Engineer: The target is the nucleotide exchange factor GrpE from Actinomycetes, and the starting design is an 87-residue minibinder.

Target: MSGTEQGGTASDHAVETTLETTIADELLDQALAERRALVQLCLYALDRARSAGVVERLEEGLAAIGVTAVRPDGERFDPSRHEAGGTVPTPDASLDGVVAETEVVGFADRGRTLRAPIVTVYTAR

Starting design: ELRRILRQLIAAHRRGSSRKYDYLVLFRRALRREARRARRGSRRERRRFRREARRLLREIRRAMERSDGRNREMLREIYRLVAEARR

Computed backbone of the complex, before any changes:
């Protein structure tokens, strides 16, 4: 789309291209910010839902746009991926440090953590 | 308080004690409580919390320098928790 015959128009094309790129960047930034805000509203609602059906519906909708639930029940507690919200004693030494229950579901947005799950961790006793 | 719990957590983790999870829970709860109080408080209270957080971060960094492997990974995550709370 470059006009080589018009030297003055070459400067006008550069300005036009820069302005178009700036406007597109602003619109994308706004759309991404709005998407993040809507996702946060969905997480707020999900955390307070009393119906398994409502939770399931919200999780399905979030998954459709790449926002996936993280429930590490049975996995080894990993402080880089999980937040410890509580502990529960167990006589089974093999369960020490294993996630017993997800208290608050975590979420990742296309692989990027939005929030770590809050979990209860087994402690051998 | 926060520094006391942090030292207990570091010591329990160094020993490989299951109590490290208990101290981690206590530290996380106390840190969130203090951060919430600071957010709701005066500018002076927020500055006091930030000073305390800086002291915690220095202590964690020193402990990381003397640690490796899994211990260092745990301390790095505690460092991130405190750094986020300080903001």
């Amino acid at each position: 789309m470059s006009g080589t015959e018009q030297g003055g128009t070459a400067s006008d094309h550069a300005v036009e291209t820069t302005l178009e790129t700036t406007i597109a960047d602003e619109l994308l930034d706004q759309a991404l910010a709005e998407r993040r805000a809507l996702v946060q509203l969905c997480l707020y609602a999900l955390d307070r839902a009393r119906s398994a059906g409502v939770v399931e519906r919200l999780e399905e909708g979030l998954a459709a746009i790449g926002v996936t639930a993280v429930r590490p029940d049975g996995e080894r507690f990993d402080p880089s991926r999980h937040e410890a919200g509580g502990t529960v004693p167990t006589p089974d030494a093999s369960l020490d440090g294993v996630v017993a229950e997800t208290e608050v579901v975590g979420f990742a947005d296309r692989g990027r953590t939005l929030r770590a799950p809050i979990v209860t961790v087994y402690t051998a006793r | 308080e926060l520094r006391r719990i942090l030292r207990q957590l570091i010591a329990a983790h160094r020993r490989g004690s299951s109590r490290k999870y208990d101290y981690l829970v206590l530290f996380r709860r106390a840190l969130r409580r203090e951060a919430r109080r600071a957010r709701r408080g005066s500018r002076r209270e927020r500055r006091r919390f930030r000073r305390e957080a800086r002291r915690l971060l220095r202590e964690i960094r020193r402990a990381m320098e003397r640690s490796d492997g899994r211990n260092r990974e745990m301390l790095r995550e505690i460092y991130r928790l405190v750094a986020e709370a300080r903001r």

How does it sit?

Analyst: Binder helix 2 lies across target strands and loops, with its Tyr21, Leu24 and Val25 covering a patch that includes the target's Phe77, Ala84 and Val121. Helix 4 meets the target loop carrying Pro79 and Ser80. All structures and binding outcomes here are predictions, with no experiment behind them.

Engineer: Each step swaps binder residues in the running best, initially this design. What does Leu24Met do?

Analyst: It ranks lower. Leu24 rests against the target's Phe77 and Ala84, and with methionine the binder finds no reliable placement. A flexible chain may fill that space less firmly in this setting.

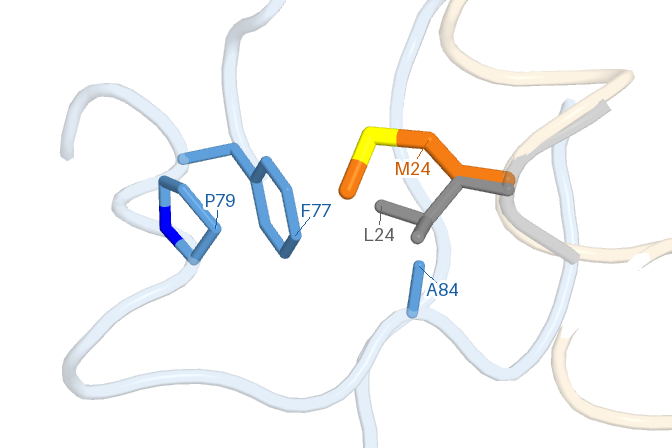
Leu24Met near target Phe77 and Ala84, with the old side chain gray, the new one orange and target residues blue. Throughout, dashed lines are the polar contacts of just the one model drawn; the description keeps to bonds found in a majority of the models.

Engineer: And Arg28Tyr/Arg29Val/Met74His?

Analyst: Predicted affinity is far lower, and the binding mode is uncertain. Originally, Arg28 forms a salt bridge with target Glu83, Arg29 hydrogen-bonds to the backbone of target Gly85, and Met74 touches target Pro79. Valine's side chain cannot hydrogen-bond, but the three effects are inseparable.

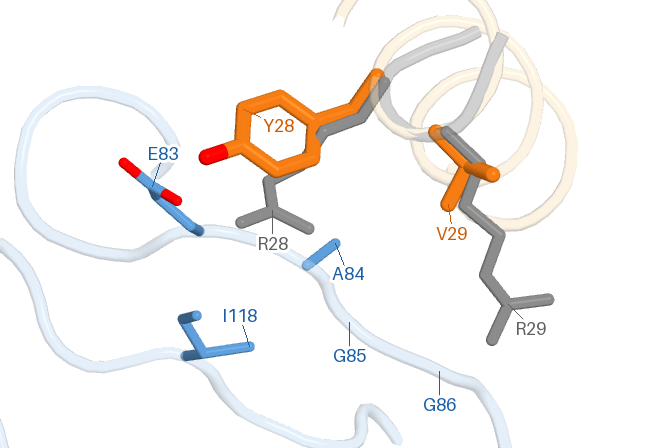
Arg28Tyr/Arg29Val overlaid on the earlier pose, near target Glu83 and Gly85.

Engineer: How about Arg19Asn/Val25Leu/Glu77Gln?

Analyst: That ranks far lower, with no dependable docking. Removing Arg19's positive charge from beside target Arg125 looks harmless. However, Val25 lies against target Ala84, Gly85 and Gly86, where leucine may be too bulky, and the binder's Glu77 changes as well.

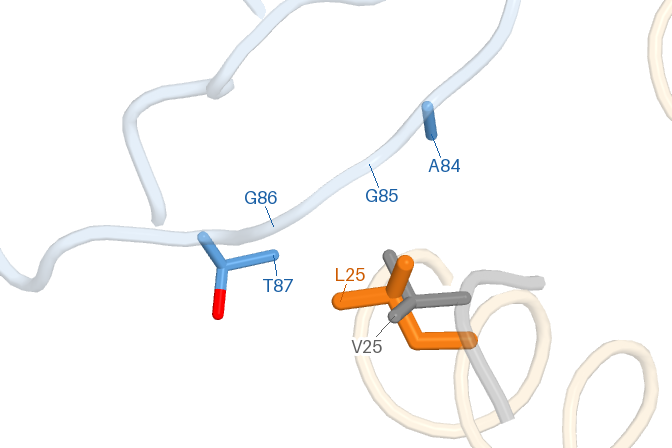
Val25Leu beside target Ala84, Gly85 and Gly86.

Engineer: What happens with Glu77Leu alone?

Analyst: Predicted affinity falls a long way. The binder's Glu77, on helix 4, leans on target Pro79 and Ser80, while the leucine variant has no clear position. A branched, greasy side chain may suit this loop edge poorly.

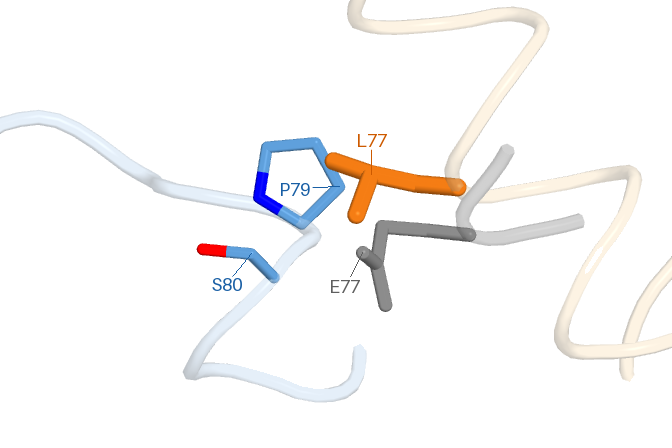
Glu77Leu beside target Pro79 and Ser80.

Engineer: Asp22Asn?

Analyst: It ranks much lower, leaving the complex ill-defined. Asp22 touches and hydrogen-bonds to target Thr87. Asparagine is nearly the same shape, so the negative charge, or having two oxygens to accept hydrogen bonds, probably matters.

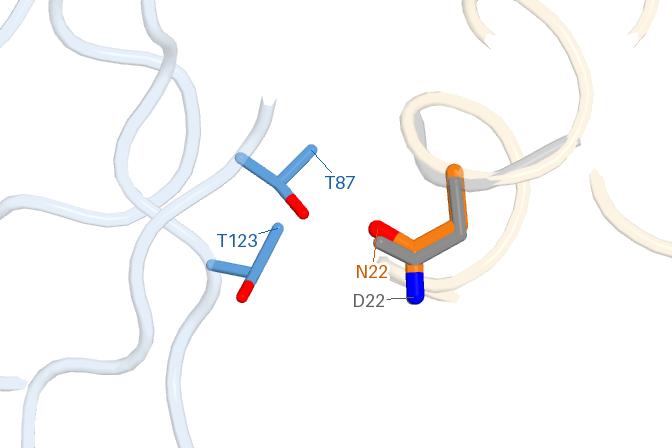
Asp22Asn overlaid on the earlier pose, near target Thr87 and Thr123.

Engineer: How does Tyr21Val fare?

Analyst: Far lower in predicted affinity, with no trustworthy fit. Tyr21 spreads across the target's Phe77, Gly97, Val121 and Thr123. Valine is presumably too short to cover the same surface.

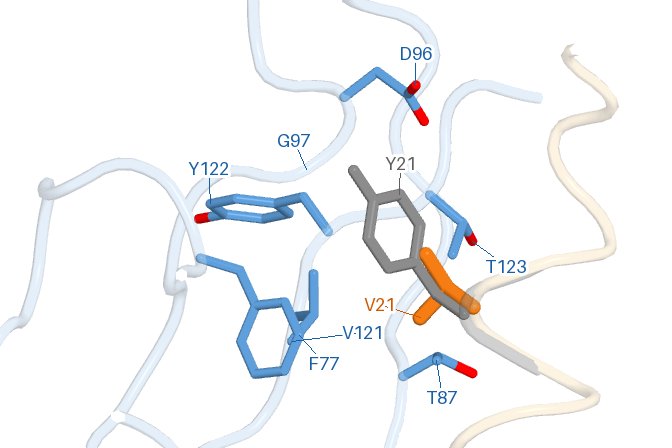
Tyr21Val overlaid on the earlier pose, near target Phe77, Gly97, Val121 and Thr123.

Engineer: What about Ser18Asn/Tyr21His/Val25Gln?

Analyst: This variant ranks far lower and cannot be placed reliably. Ser18, which touches target Thr123, grows larger, Tyr21's ring shrinks, and Val25 becomes long and polar. Any of these could spoil helix 2's fit.

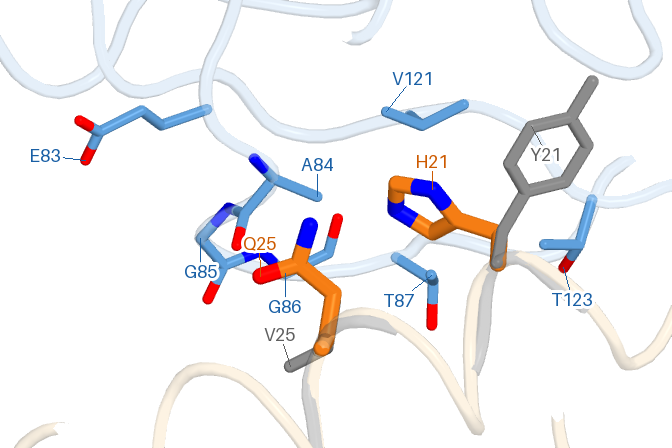
Tyr21His/Val25Gln overlaid on the earlier pose, near target Gly85, Val121 and Thr123.

Engineer: And Leu24Ala/Arg28Phe?

Analyst: Predicted affinity is much lower, and the arrangement is unresolved. Alanine offers little to replace Leu24's contact with target Phe77, and phenylalanine cannot form Arg28's salt bridge with target Glu83. Either or both may be responsible.

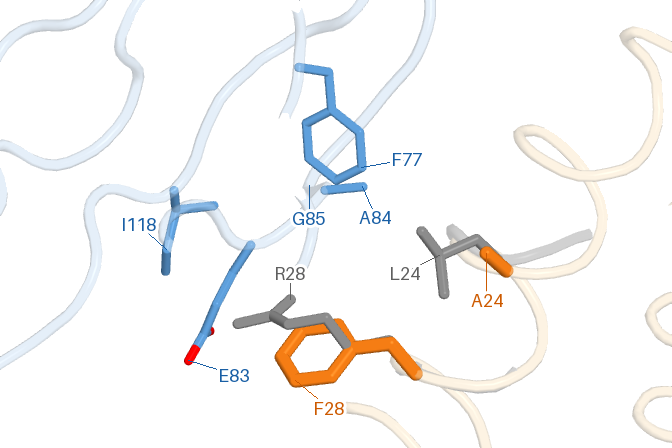
Leu24Ala/Arg28Phe overlaid on the earlier pose, near target Phe77 and Glu83.

Engineer: What comes of Ser18Gly/Arg29Val/Met74Arg?

Analyst: It ranks far lower, without a convincing placement. Glycine can loosen a helix, valine gives up Arg29's bond to target Gly85, and arginine brings charge to where Met74 meets target Pro79. No single cause stands out.

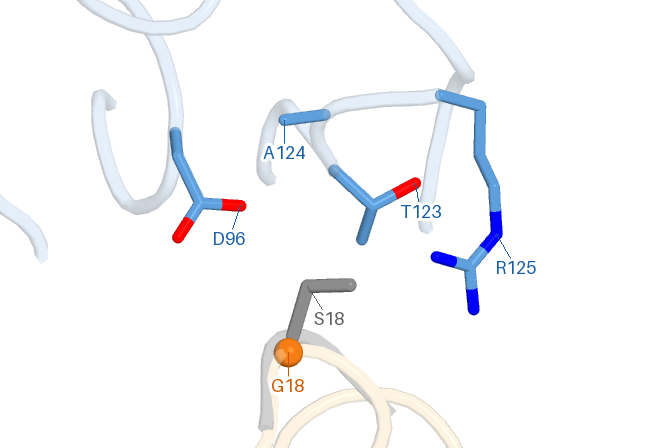
Ser18Gly overlaid on the earlier pose, near target Thr123 and Ala124.

Engineer: What does Leu81Lys do?

Analyst: It ranks higher and becomes the running best. Leu81, on helix 4, has no consistent contact with the target. Lysine reaches target Glu83 and forms a salt bridge, which likely explains the gain.

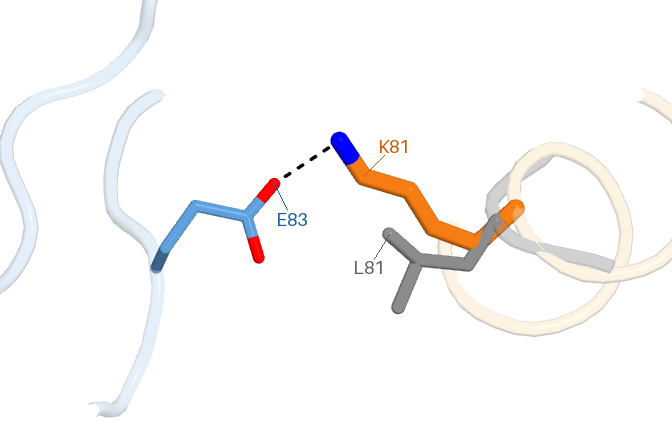
Leu81Lys beside target Glu83.

Engineer: Then Leu24Val/Val25Ala/Lys81Leu?

Analyst: Predicted affinity drops steeply, and the docking becomes uncertain. The reversion removes Lys81's salt bridge, while the other swaps shrink side chains facing target Phe77 and Ala84. Since the starting design docks with Leu81, thinner packing probably contributes.

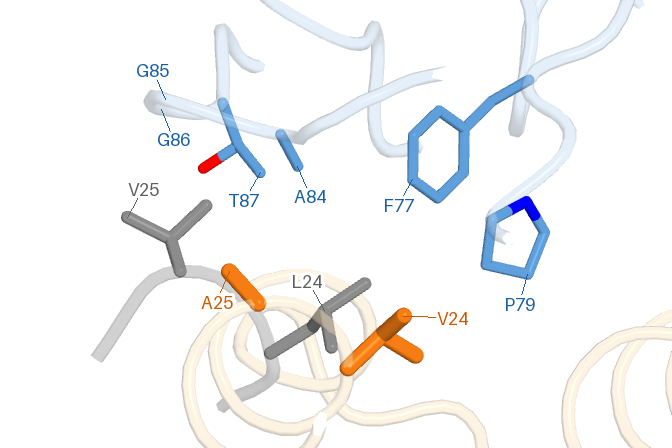
Leu24Val/Val25Ala near target Phe77, Ala84 and Gly85.

Engineer: How about Leu24Met/Arg70Tyr?

Analyst: Predicted affinity is higher, so both swaps join Lys81 in the running best. Arg70, on helix 4, puts positive charge near target Arg76. Tyrosine removes that pairing, lies against target Phe77 and Pro79, and hydrogen-bonds to that phenylalanine's backbone. Met24 keeps target Phe77 but loses Ala84.

Elsewhere, the binder's Asp22 regains packing against target Thr87 and its Glu73 meets target Pro79, while its Tyr21 slips off target Phe77. Leu24Met ranks lower alone, which points toward Tyr70, though the background differs.

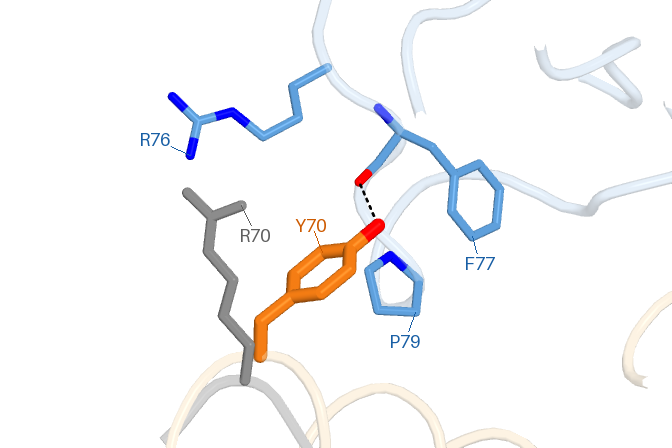
Arg70Tyr beside target Arg76, Phe77 and Pro79.

Engineer: And Asp22Glu?

Analyst: That ranks lower. In the running best, Asp22 also forms a salt bridge with target Arg125. Glutamate keeps this and still touches target Thr87, but loses the hydrogen bond to it, even as the binder's Tyr21 returns to target Phe77. Length seems to matter along with charge.

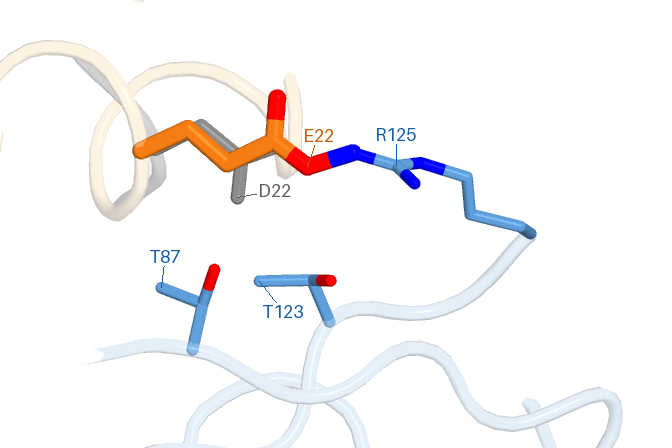
Asp22Glu near target Thr87 and Arg125.

Engineer: What about Val25Glu/Glu73Ala?

Analyst: Predicted affinity is far lower, with no settled binding mode. Glutamate would press a charge against target Ala84, Gly85 and Gly86, where valine fits, and alanine trims the side chain touching target Pro79. Burying that charge is a plausible cost, but it isn't isolated.

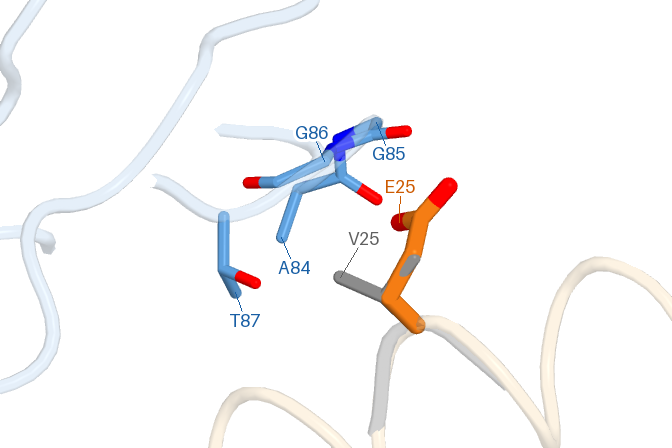
Val25Glu overlaid on the earlier pose, near target Ala84, Gly85 and Gly86.

Engineer: How does Tyr70Leu compare?

Analyst: It ranks lower. Leucine still touches target Pro79 but loses both the packing and the backbone hydrogen bond with target Phe77, although the binder's Tyr21 regains that residue. This suggests tyrosine does more than remove a repulsive charge.

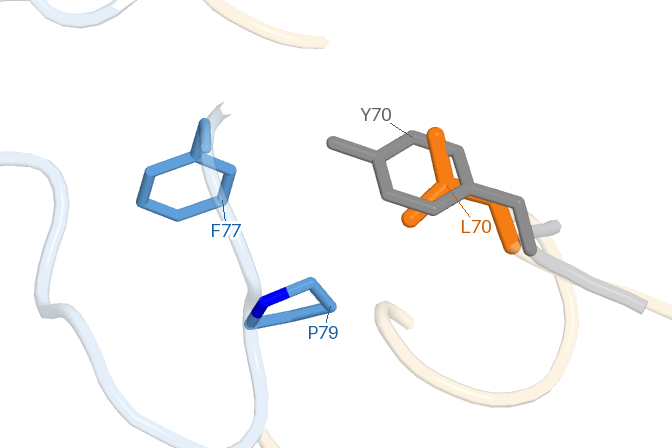
Tyr70Leu beside target Phe77 and Pro79.

Engineer: And Arg28Gln/Glu59Arg/Glu77Ser?

Analyst: It ranks higher, and all three swaps enter the running best. Gln28 trades arginine's salt bridge with target Glu83 for a hydrogen bond to the backbone of target Ala84, while the binder's Lys81 still pairs with that glutamate. Ser77 keeps target Pro79 but lets go of Ser80. Position 59, on helix 3, stays out of regular contact.

The binder's Tyr21 recovers target Phe77, and its Glu73 leaves target Pro79. The gain cannot be assigned to one swap.

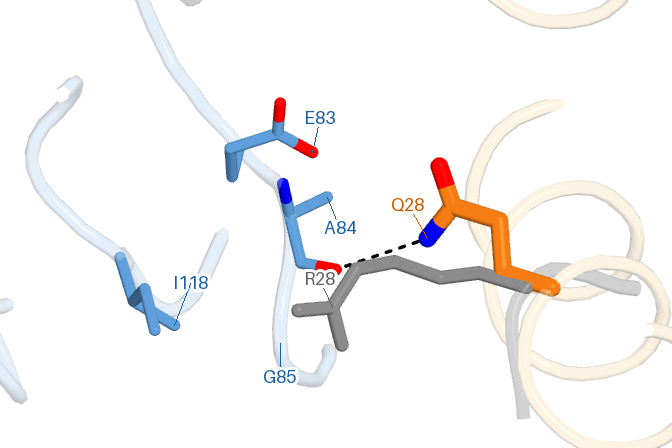
Arg28Gln near target Glu83 and Ala84.

Engineer: Which design is best overall?

Analyst: This one, carrying Leu24Met/Arg28Gln/Glu59Arg/Arg70Tyr/Glu77Ser/Leu81Lys. It ranks far higher than the start, and its interface is predicted with confidence.

Final design: ELRRILRQLIAAHRRGSSRKYDYMVLFQRALRREARRARRGSRRERRRFRREARRLLRRIRRAMERSDGYNREMLRSIYRKVAEARR

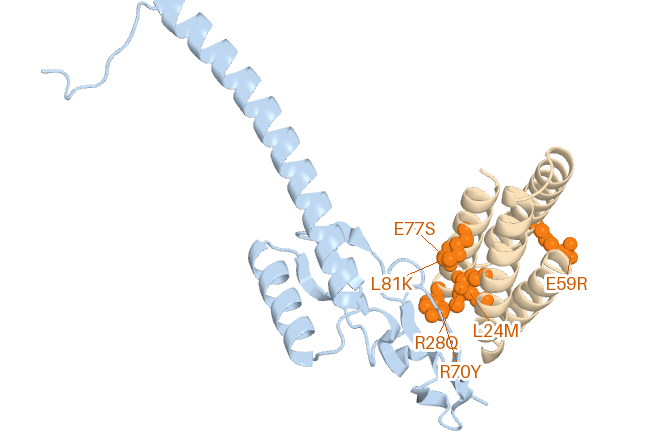
The whole final complex, with the target pale blue, the binder pale orange and side chains that differ from the start as orange spheres.

Engineer: So what does this target want from a binder?

Analyst: On binder helix 2, the predictions favor a broad aromatic ring at 21 and a short acid at 22, placed between target Thr87 and Arg125. Leucine or methionine at 24 covers target Phe77, and compact valine at 25 lies along the target's Ala84 to Gly86. The binder's Ser18, Gln28 and Arg29 hydrogen-bond to the target backbone, though none is tested alone.

On helix 4, they favor tyrosine at 70, with its ring and hydroxyl for target Phe77, and lysine at 81 for target Glu83. The binder's Met74 and a polar residue at 77 sit against target Pro79.

They argue against shrinking Tyr21, neutralizing or lengthening Asp22, and putting leucine at binder position 70 or 77. Replacing Val25 or putting large rings at 28 also looks risky, although that evidence comes only from combined swaps.